# Edits to a nanobody against a Sphingobium DUF3240 domain-containing protein

Target, DUF3240 domain-containing protein from Sphingobium (possibly a single domain of it): MSRLVLTIFCAASDGQTIAAALRDALDAPVHLRREDVLGRDFGDAGTGERVAGTLLRMAVEVEIMARQVAEAVETARRARRRLPFRWRTVAMLDGGRVE

Starting nanobody, numbered sequentially along the chain: QVQLVESGGGLVRTGGSLRLSCAASGSSLSNYNIKWYRQAPGLQREWIATIYYKGDNYYASSVEGRFTGSRENEETVYLYLNNLEPEDTAVYYCEVFIKKTGQYYWGQGTQVTVSS

A model of the two together, with the target as the first chain:
């Protein structure tokens, strides 16, 4: 059974809401990181972000099984307000929790 | 021991309806989200619905508006399949994650076959 790391890159204002929905849907801890993003491909930037040239984003991260990807992405889509997000999965080679 | 049994599948014509059941033994489902998946031959399992114990249910876009989940009682959840199409032909599974055991449980599945 392969485990994946799903990361959702969303508007900072959506991060908490998306994270809570994923935690509830997947019964799993969800990690959040605030990020400043340099780029020109986000048509959703606010006025302050356009002036600064830096987008304020949240990376929302959860470990999942491959069969859970579609549900997780749909959960995030429903939980966001209106702004787009990017997402990706990467395979985990190894991982665990030390007690 | 927790066991889930899916039932209610069968052969129906395009446009028909079925009610699937997910029955638990060894645990109540009252405080757990129940997930439905389906698997057509040669394909990976596809998530189709989550029946939340609190809040609104979520559905995959491929079935939203046609499939509806509900809870019958503490041990049984239903999935109503309406306006069935041949592409809905698959084995349907319900799944639960039990927090106490940290494990996923699912049954043997129930076959749905939709003919032209």
């Amino acid at each position: 059974m392969s485990r994946l790391v799903l990361t959702i890159f969303c508007a900072a204002s959506d991060g908490q809401t998306i994270a809570a929905a994923l935690r509830d849907a997947l019964d799993a801890p969800v990690h959040l990181r605030r990020e400043d993003v340099l780029g020109r491909d986000f048509g959703d930037a606010g006025t302050g972000e356009r002036v600064a040239g830096t987008l304020l984003r949240m990376a929302v991260e959860v470990e999942i099984m491959a069969r859970q990807v579609a549900e997780a992405v749909e959960t995030a889509r429903r939980a966001r307000r209106r702004l787009p997000f990017r997402w990706r999965t990467v395979a985990m080679l190894d991982g665990g929790r030390v007690e | 021991q927790v066991q889930l049994v899916e039932s209610g599948g069968g052969l129906v014509r395009t446009g028909g309806s079925l009610r699937l059941s997910c029955a638990a033994s060894g645990s109540s489902l009252s405080n757990y989200n129940i997930k439905w998946y389906r698997q057509a031959p040669g394909l990976q399992r596809e998530w189709i619905a989550t029946i939340y114990y609190k809040g609104d249910n979520y559905y995959a876009s491929s079935v939203e508006g046609r499939f509806t989940g509900s809870r019958e009682n503490e041990e049984t959840v239903y999935l109503y399949l309406n306006n069935l199409e041949p592409e809905d032909t698959a084995v349907y599974y319900c799944e639960v994650f039990i927090k106490k055991t940290g494990q996923y449980y699912w049954g043997q599945g129930t076959q749905v076959t939709v003919s032209s």

All structures and effects described here come from computation, and none is measured by experiment.

## Mutant 1: I98→V

I98→V likely makes the binder neither tighter nor looser than the starting design, which remains the incumbent. The edit shortens a branched hydrophobic side chain in the binder's CDR3 by a methylene group. Neither isoleucine nor valine keeps a stable contact with the target, so the interface has little to gain or lose.

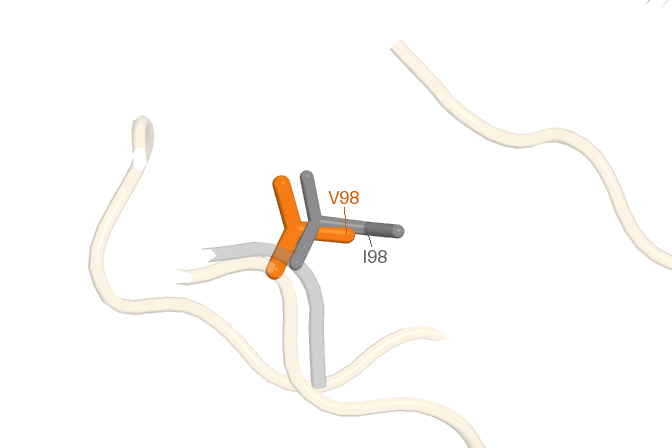
Close-up of I98→V, with the old side chain in gray and the new one in orange; target residues, blue in these views, are too distant to be drawn here. In every panel, a dashed line is a polar contact in that particular model; the text counts only contacts that most of the models share.

## Mutant 2: Y52→L

Swap in Y52→L and the nanobody is predicted to end up a stronger binder, making this mutant the incumbent. In CDR2, the tyrosine rests against A25 on a target helix, whereas the leucine only grazes it. The contacts do not explain the gain, although a smaller, nonpolar side chain may fit more easily beside the helix.

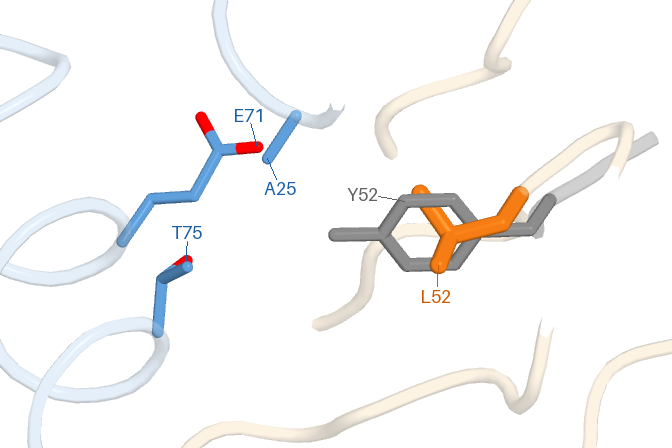
Close-up of Y52→L with target residues A25, E71 and T75.

## Mutant 3: Y53→R

For the Y53→R mutant, binding to the target probably improves, and the edit is carried forward alongside L52. The CDR2 tyrosine has no lasting contact with the target, but the arginine forms a salt bridge with D27 in a target loop. Its long, positively charged side chain suits this acidic site, which plausibly accounts for the gain. Elsewhere, binder Y104 comes to lie against target M65, which may also help.

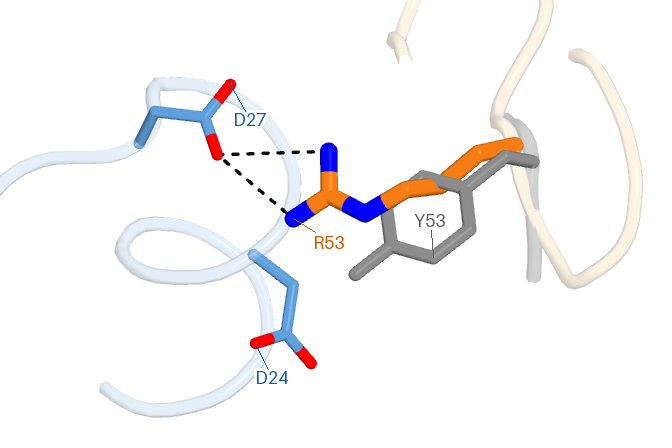
Close-up of Y53→R with target residues D24 and D27.

## Mutant 4: N57→Y

N57→Y is expected to leave binding about as tight as the incumbent's, and it is not kept. The CDR2 asparagine only brushes target R78. With tyrosine, this position hydrogen-bonds to R78 through its backbone, an interaction that does not use the new ring. Meanwhile, binder K99 loses its salt bridge with target D27. These changes may offset each other, or both may matter little.

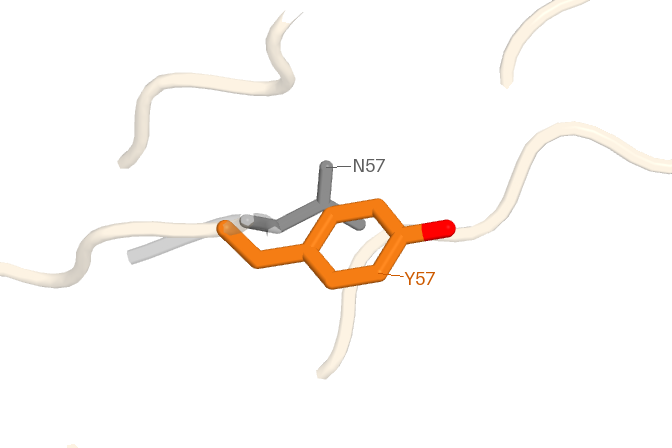
Close-up of N57→Y, with no target residue near enough to be drawn.

## Mutant 5: E95→N

With E95→N swapped in, the model yields a weaker binder, so the incumbent stands. E95, at the base of CDR3, forms a salt bridge with R67 on a target helix. Asparagine is shorter and uncharged, and it makes no persistent contact with the target. The loss suggests that R67 needs an acidic partner with enough reach at this position.

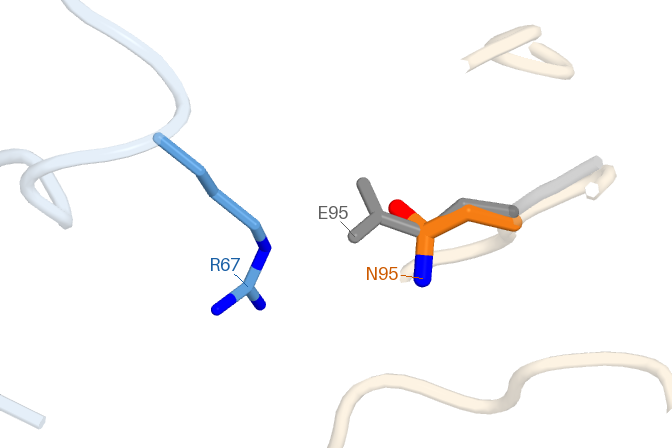
Close-up of E95→N with target residue R67.

## Mutant 6: Y104→S

For the Y104→S mutant, binding probably deteriorates, and the tyrosine stays. In CDR3, Y104 lies against target M65 and hydrogen-bonds to target Q68. Serine gives up both interactions and hydrogen-bonds to target R67 instead. Binder Y58 gains contact with target A25, while binder K99 loses its salt bridge with D27. A small hydroxyl side chain seems a poor substitute for a ring that covers the methionine and also carries a polar group to the glutamine.

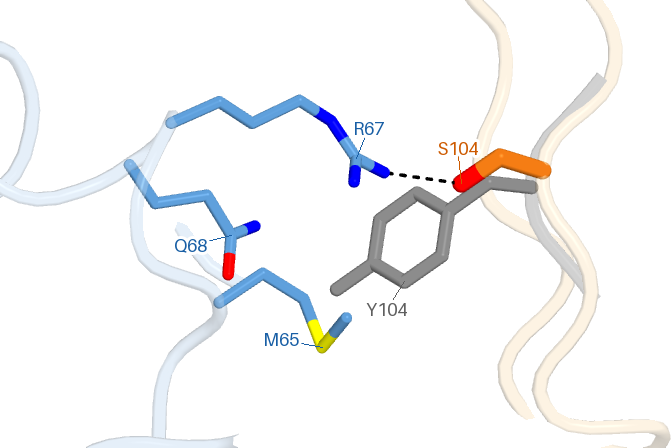
Close-up of Y104→S with target residues M65, R67 and Q68.

## Mutant 7: Y58→D

Y58→D likely makes the binder much looser than the incumbent, and it is discarded. The CDR2 tyrosine sits against T75 and R78 on a target helix, and the aspartate hardly reaches either. Although an acid might seem a good match for R78, no salt bridge forms. The same helix carries E71 and E74, so the new negative charge may be repelled, compounding the loss of contact.

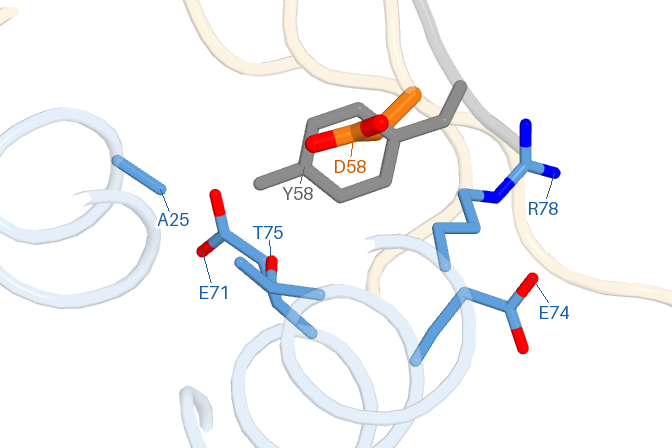
Close-up of Y58→D with target residues A25, E71, E74, T75 and R78.

## Mutant 8: D56→R

Swap in D56→R and the nanobody is predicted to bind much like the incumbent, which is retained. The CDR2 aspartate has only marginal contact with target R78, and the arginine brings a like charge close to it. Reversing the charge has no clear cost, perhaps because flexible side chains at the rim of an interface can turn toward solvent.

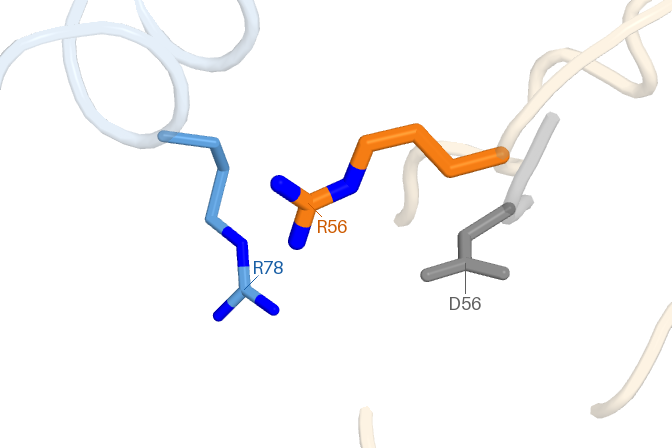
Close-up of D56→R with target residue R78.

## Mutant 9: K35→D and Y58→I

With K35→D and Y58→I together, binding probably deteriorates sharply, and the pair is dropped. In the incumbent, K35 of CDR1 hydrogen-bonds to the backbone of target A25 and lies along target E71, forming a salt bridge with it. Binder Y58 rests on target T75 and R78. The mutant cannot be placed reliably on the target, so its contacts are unknown. An aspartate facing E71 would replace attraction with repulsion, but this mutant alone cannot apportion the loss between the edits.

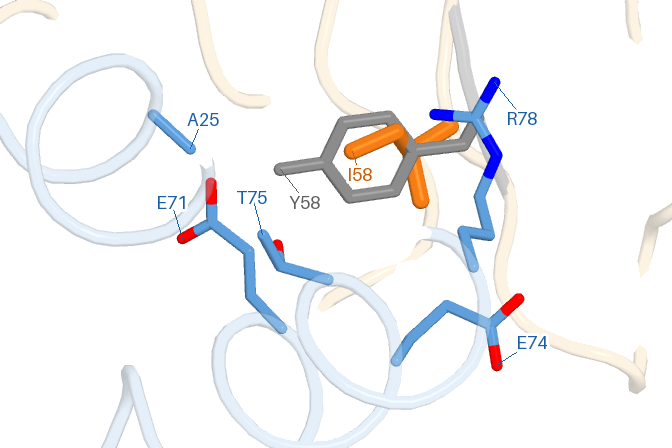
Close-up of Y58→I, with the mutant laid onto the earlier design's pose, showing target residues A25, E71, E74, T75 and R78.

## Mutant 10: L52→I and Y58→W

Together, L52→I and Y58→W likely give a far looser binder than the incumbent, and neither is kept. In the incumbent's model, L52 now sits against target A25, which isoleucine only skims. Tryptophan at binder position 58 contacts target T75 and R78 just as tyrosine does. These modest changes do not explain so large a drop. Isoleucine's branching near the backbone or tryptophan's bulk could strain the fit of CDR2, but the effects are not separated.

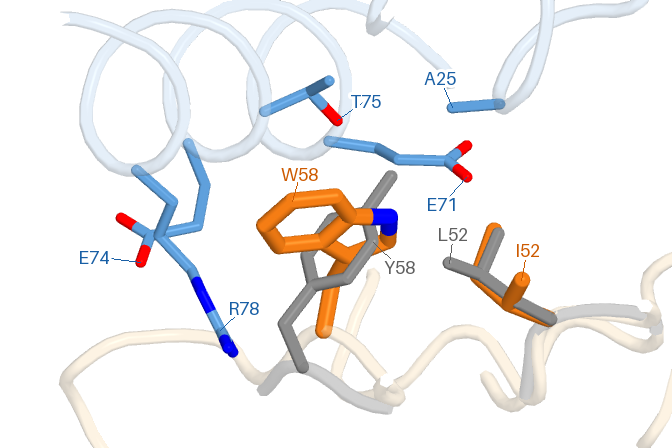
Close-up of Y58→W and L52→I with target residues A25, E71, E74, T75 and R78.

## Mutant 11: T50→Y

Put in T50→Y and the predicted result is a much weaker binder, leaving the incumbent in place. T50, in CDR2, hydrogen-bonds to target E71, the glutamate that binder K35 also engages. With tyrosine, no dependable binding arrangement emerges. Both side chains carry a hydroxyl, but the tyrosine holds it at the end of a large ring, for which this central site probably has no room.

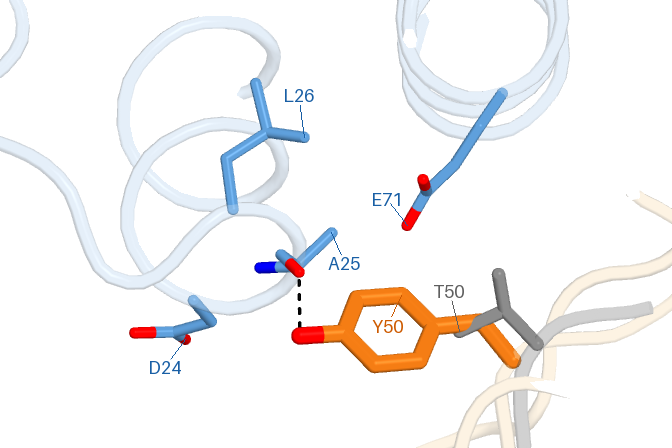
Close-up of T50→Y with target residues D24, A25, L26 and E71.

## Mutant 12: N57→Y and Y104→D

For the mutant carrying N57→Y and Y104→D, binding probably weakens, and the incumbent is unchanged. Binder position 57 goes from brushing target R78 to having no sustained contact. D104 gains a salt bridge with target R67 but gives up the tyrosine's contacts with M65 and Q68. Binder K99 also loses both its packing and its salt bridge with target D27. Since N57→Y alone is roughly neutral, Y104→D is the likelier cause. As with serine, a new bond to R67 apparently fails to make up for the ring.

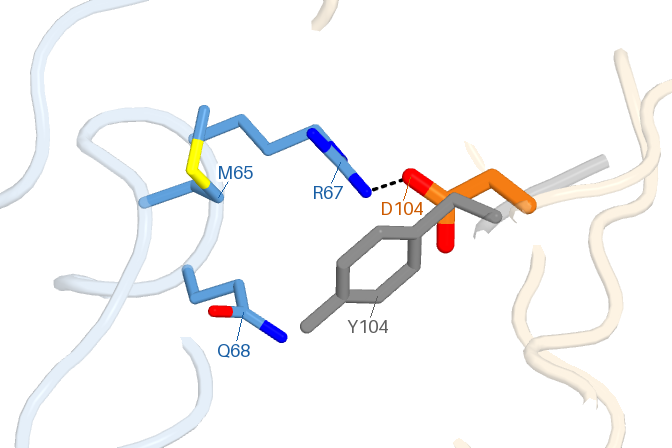
Close-up of Y104→D with target residues M65, R67 and Q68.

## Mutant 13: Y58→N

Y58→N likely leaves the binder neither tighter nor looser than the incumbent, and it is not adopted. Asparagine replaces the tyrosine's packing against target T75 and R78 with hydrogen bonds to the same residues, so an aromatic ring appears dispensable here. Asparagine is also nearly the same size as aspartate, which supports the idea that Y58→D suffers from its charge more than from its shortness.

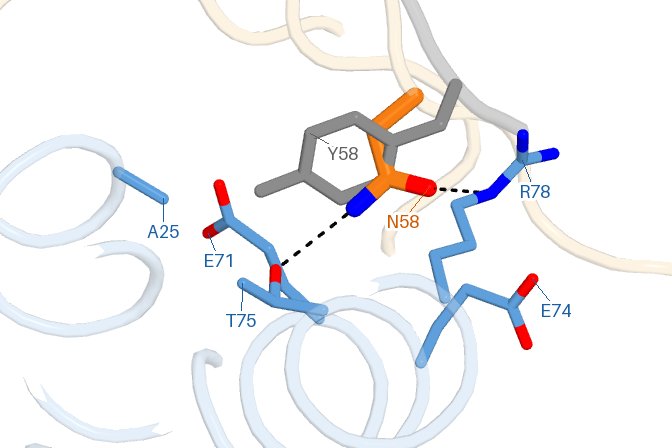
Close-up of Y58→N with target residues A25, E71, E74, T75 and R78.

## Mutant 14: Y58→I and I98→V

Swap in Y58→I and I98→V and the nanobody is expected to be a stronger binder, so both edits pass into the new incumbent. Where tyrosine contacts target T75 and R78, isoleucine nestles against E74 and T75. A compact hydrophobic group may fit well over the threonine's methyl and the glutamate's aliphatic stem. Binder position 98 still stays clear of the target, and I98→V alone is about neutral in the starting design, so the gain probably comes from I58. This also points to K35→D as the source of the loss in mutant 9.

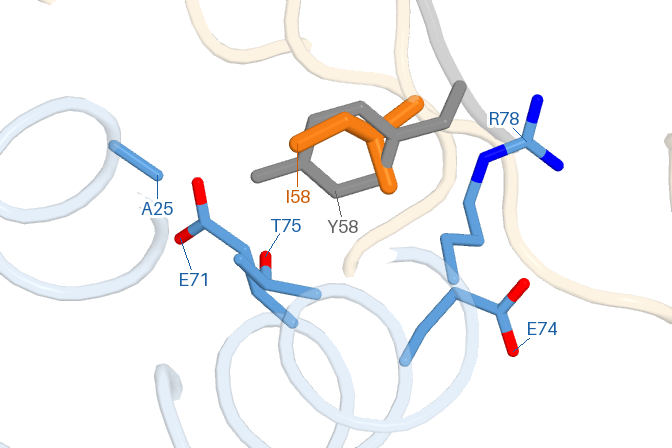
Close-up of Y58→I with target residues A25, E71, E74, T75 and R78.

## Mutant 15: T50→Y and Y104→N

For the mutant with T50→Y and Y104→N, binding probably deteriorates greatly, and both edits are rejected. They remove the threonine that hydrogen-bonds to target E71 and the tyrosine that meets target M65 and Q68. The modelled complex is too uncertain to show what replaces those contacts. T50→Y alone has a similarly severe effect in mutant 11 and could account for this result, leaving the contribution of N104 unknown.

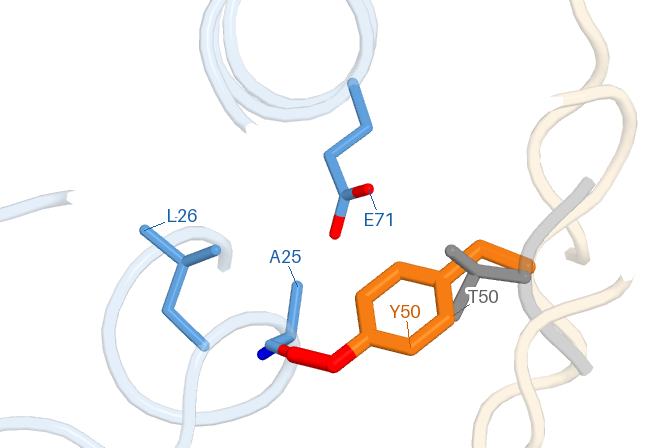
Close-up of T50→Y with target residues A25, L26 and E71.

## Mutant 16: K35→R

K35→R likely makes the binder looser than the incumbent, so lysine is retained. Arginine preserves the hydrogen bond to the backbone of target A25, along with the packing and salt bridge with target E71. In addition, binder N57 gains a backbone hydrogen bond to target R78, and binder Y104 gains contact with target R67. The contacts therefore do not explain the decline. The broader guanidinium group may simply fit this site less well than lysine's compact amine.

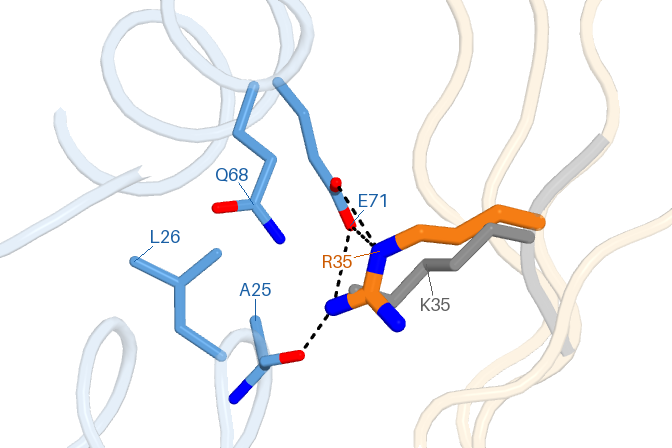
Close-up of K35→R with target residues A25, L26, Q68 and E71.

## The final design

The best design overall is mutant 14, which carries Y52→L, Y53→R, Y58→I and I98→V. It is predicted to bind far better than the starting nanobody, and its interface is modelled with confidence.

Final sequence: QVQLVESGGGLVRTGGSLRLSCAASGSSLSNYNIKWYRQAPGLQREWIATILRKGDNIYASSVEGRFTGSRENEETVYLYLNNLEPEDTAVYYCEVFVKKTGQYYWGQGTQVTVSS

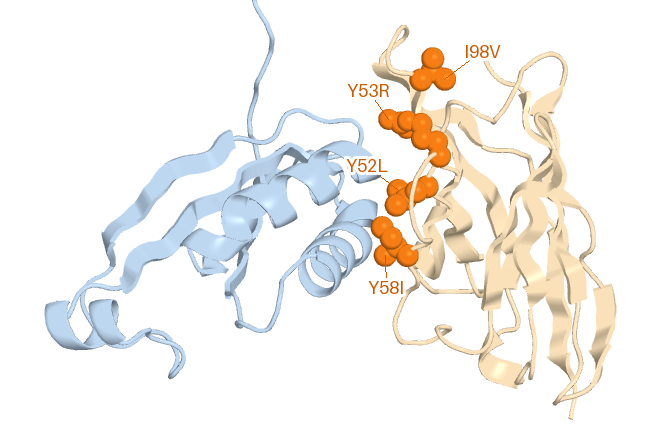
The whole final complex, with the target in pale blue, the binder in pale orange and the side chains that differ from the start as orange spheres.

## What this target wants from a binder

At the center of the interface, the predictions favor lysine at binder position 35, bridging target E71 and the A25 backbone, and a small hydrogen-bonding threonine at position 50, also facing E71. Near target R67 they favor an acidic E95, with Y104 reaching target M65 and Q68. In CDR2 they favor leucine at 52 beside target A25, arginine at 53 to pair with target D27, and isoleucine at 58 against target E74 and T75, where neutral tyrosine or asparagine is also tolerated.

Other binder residues contribute contacts but remain untested. N33, F97 and K99 gather around target D27, with N33 also bonding to the backbone of D24 and A25. In the framework, Y37 and W106 lie against target R67, W47 covers target A70, E71 and E74, and E64 pairs with target R78 despite lying near E74. Binder positions 56, 57 and 98 appear indifferent to the substitutions tried.

The predictions disfavor a bulky ring at binder position 50, an acid at 58, arginine and probably aspartate at 35, loss of the charge at 95, and small polar replacements for Y104. They also disfavor I52 combined with W58. Overall, they favor matching the target's charges with side chains of the right size, since added contacts alone do not reliably improve predicted binding.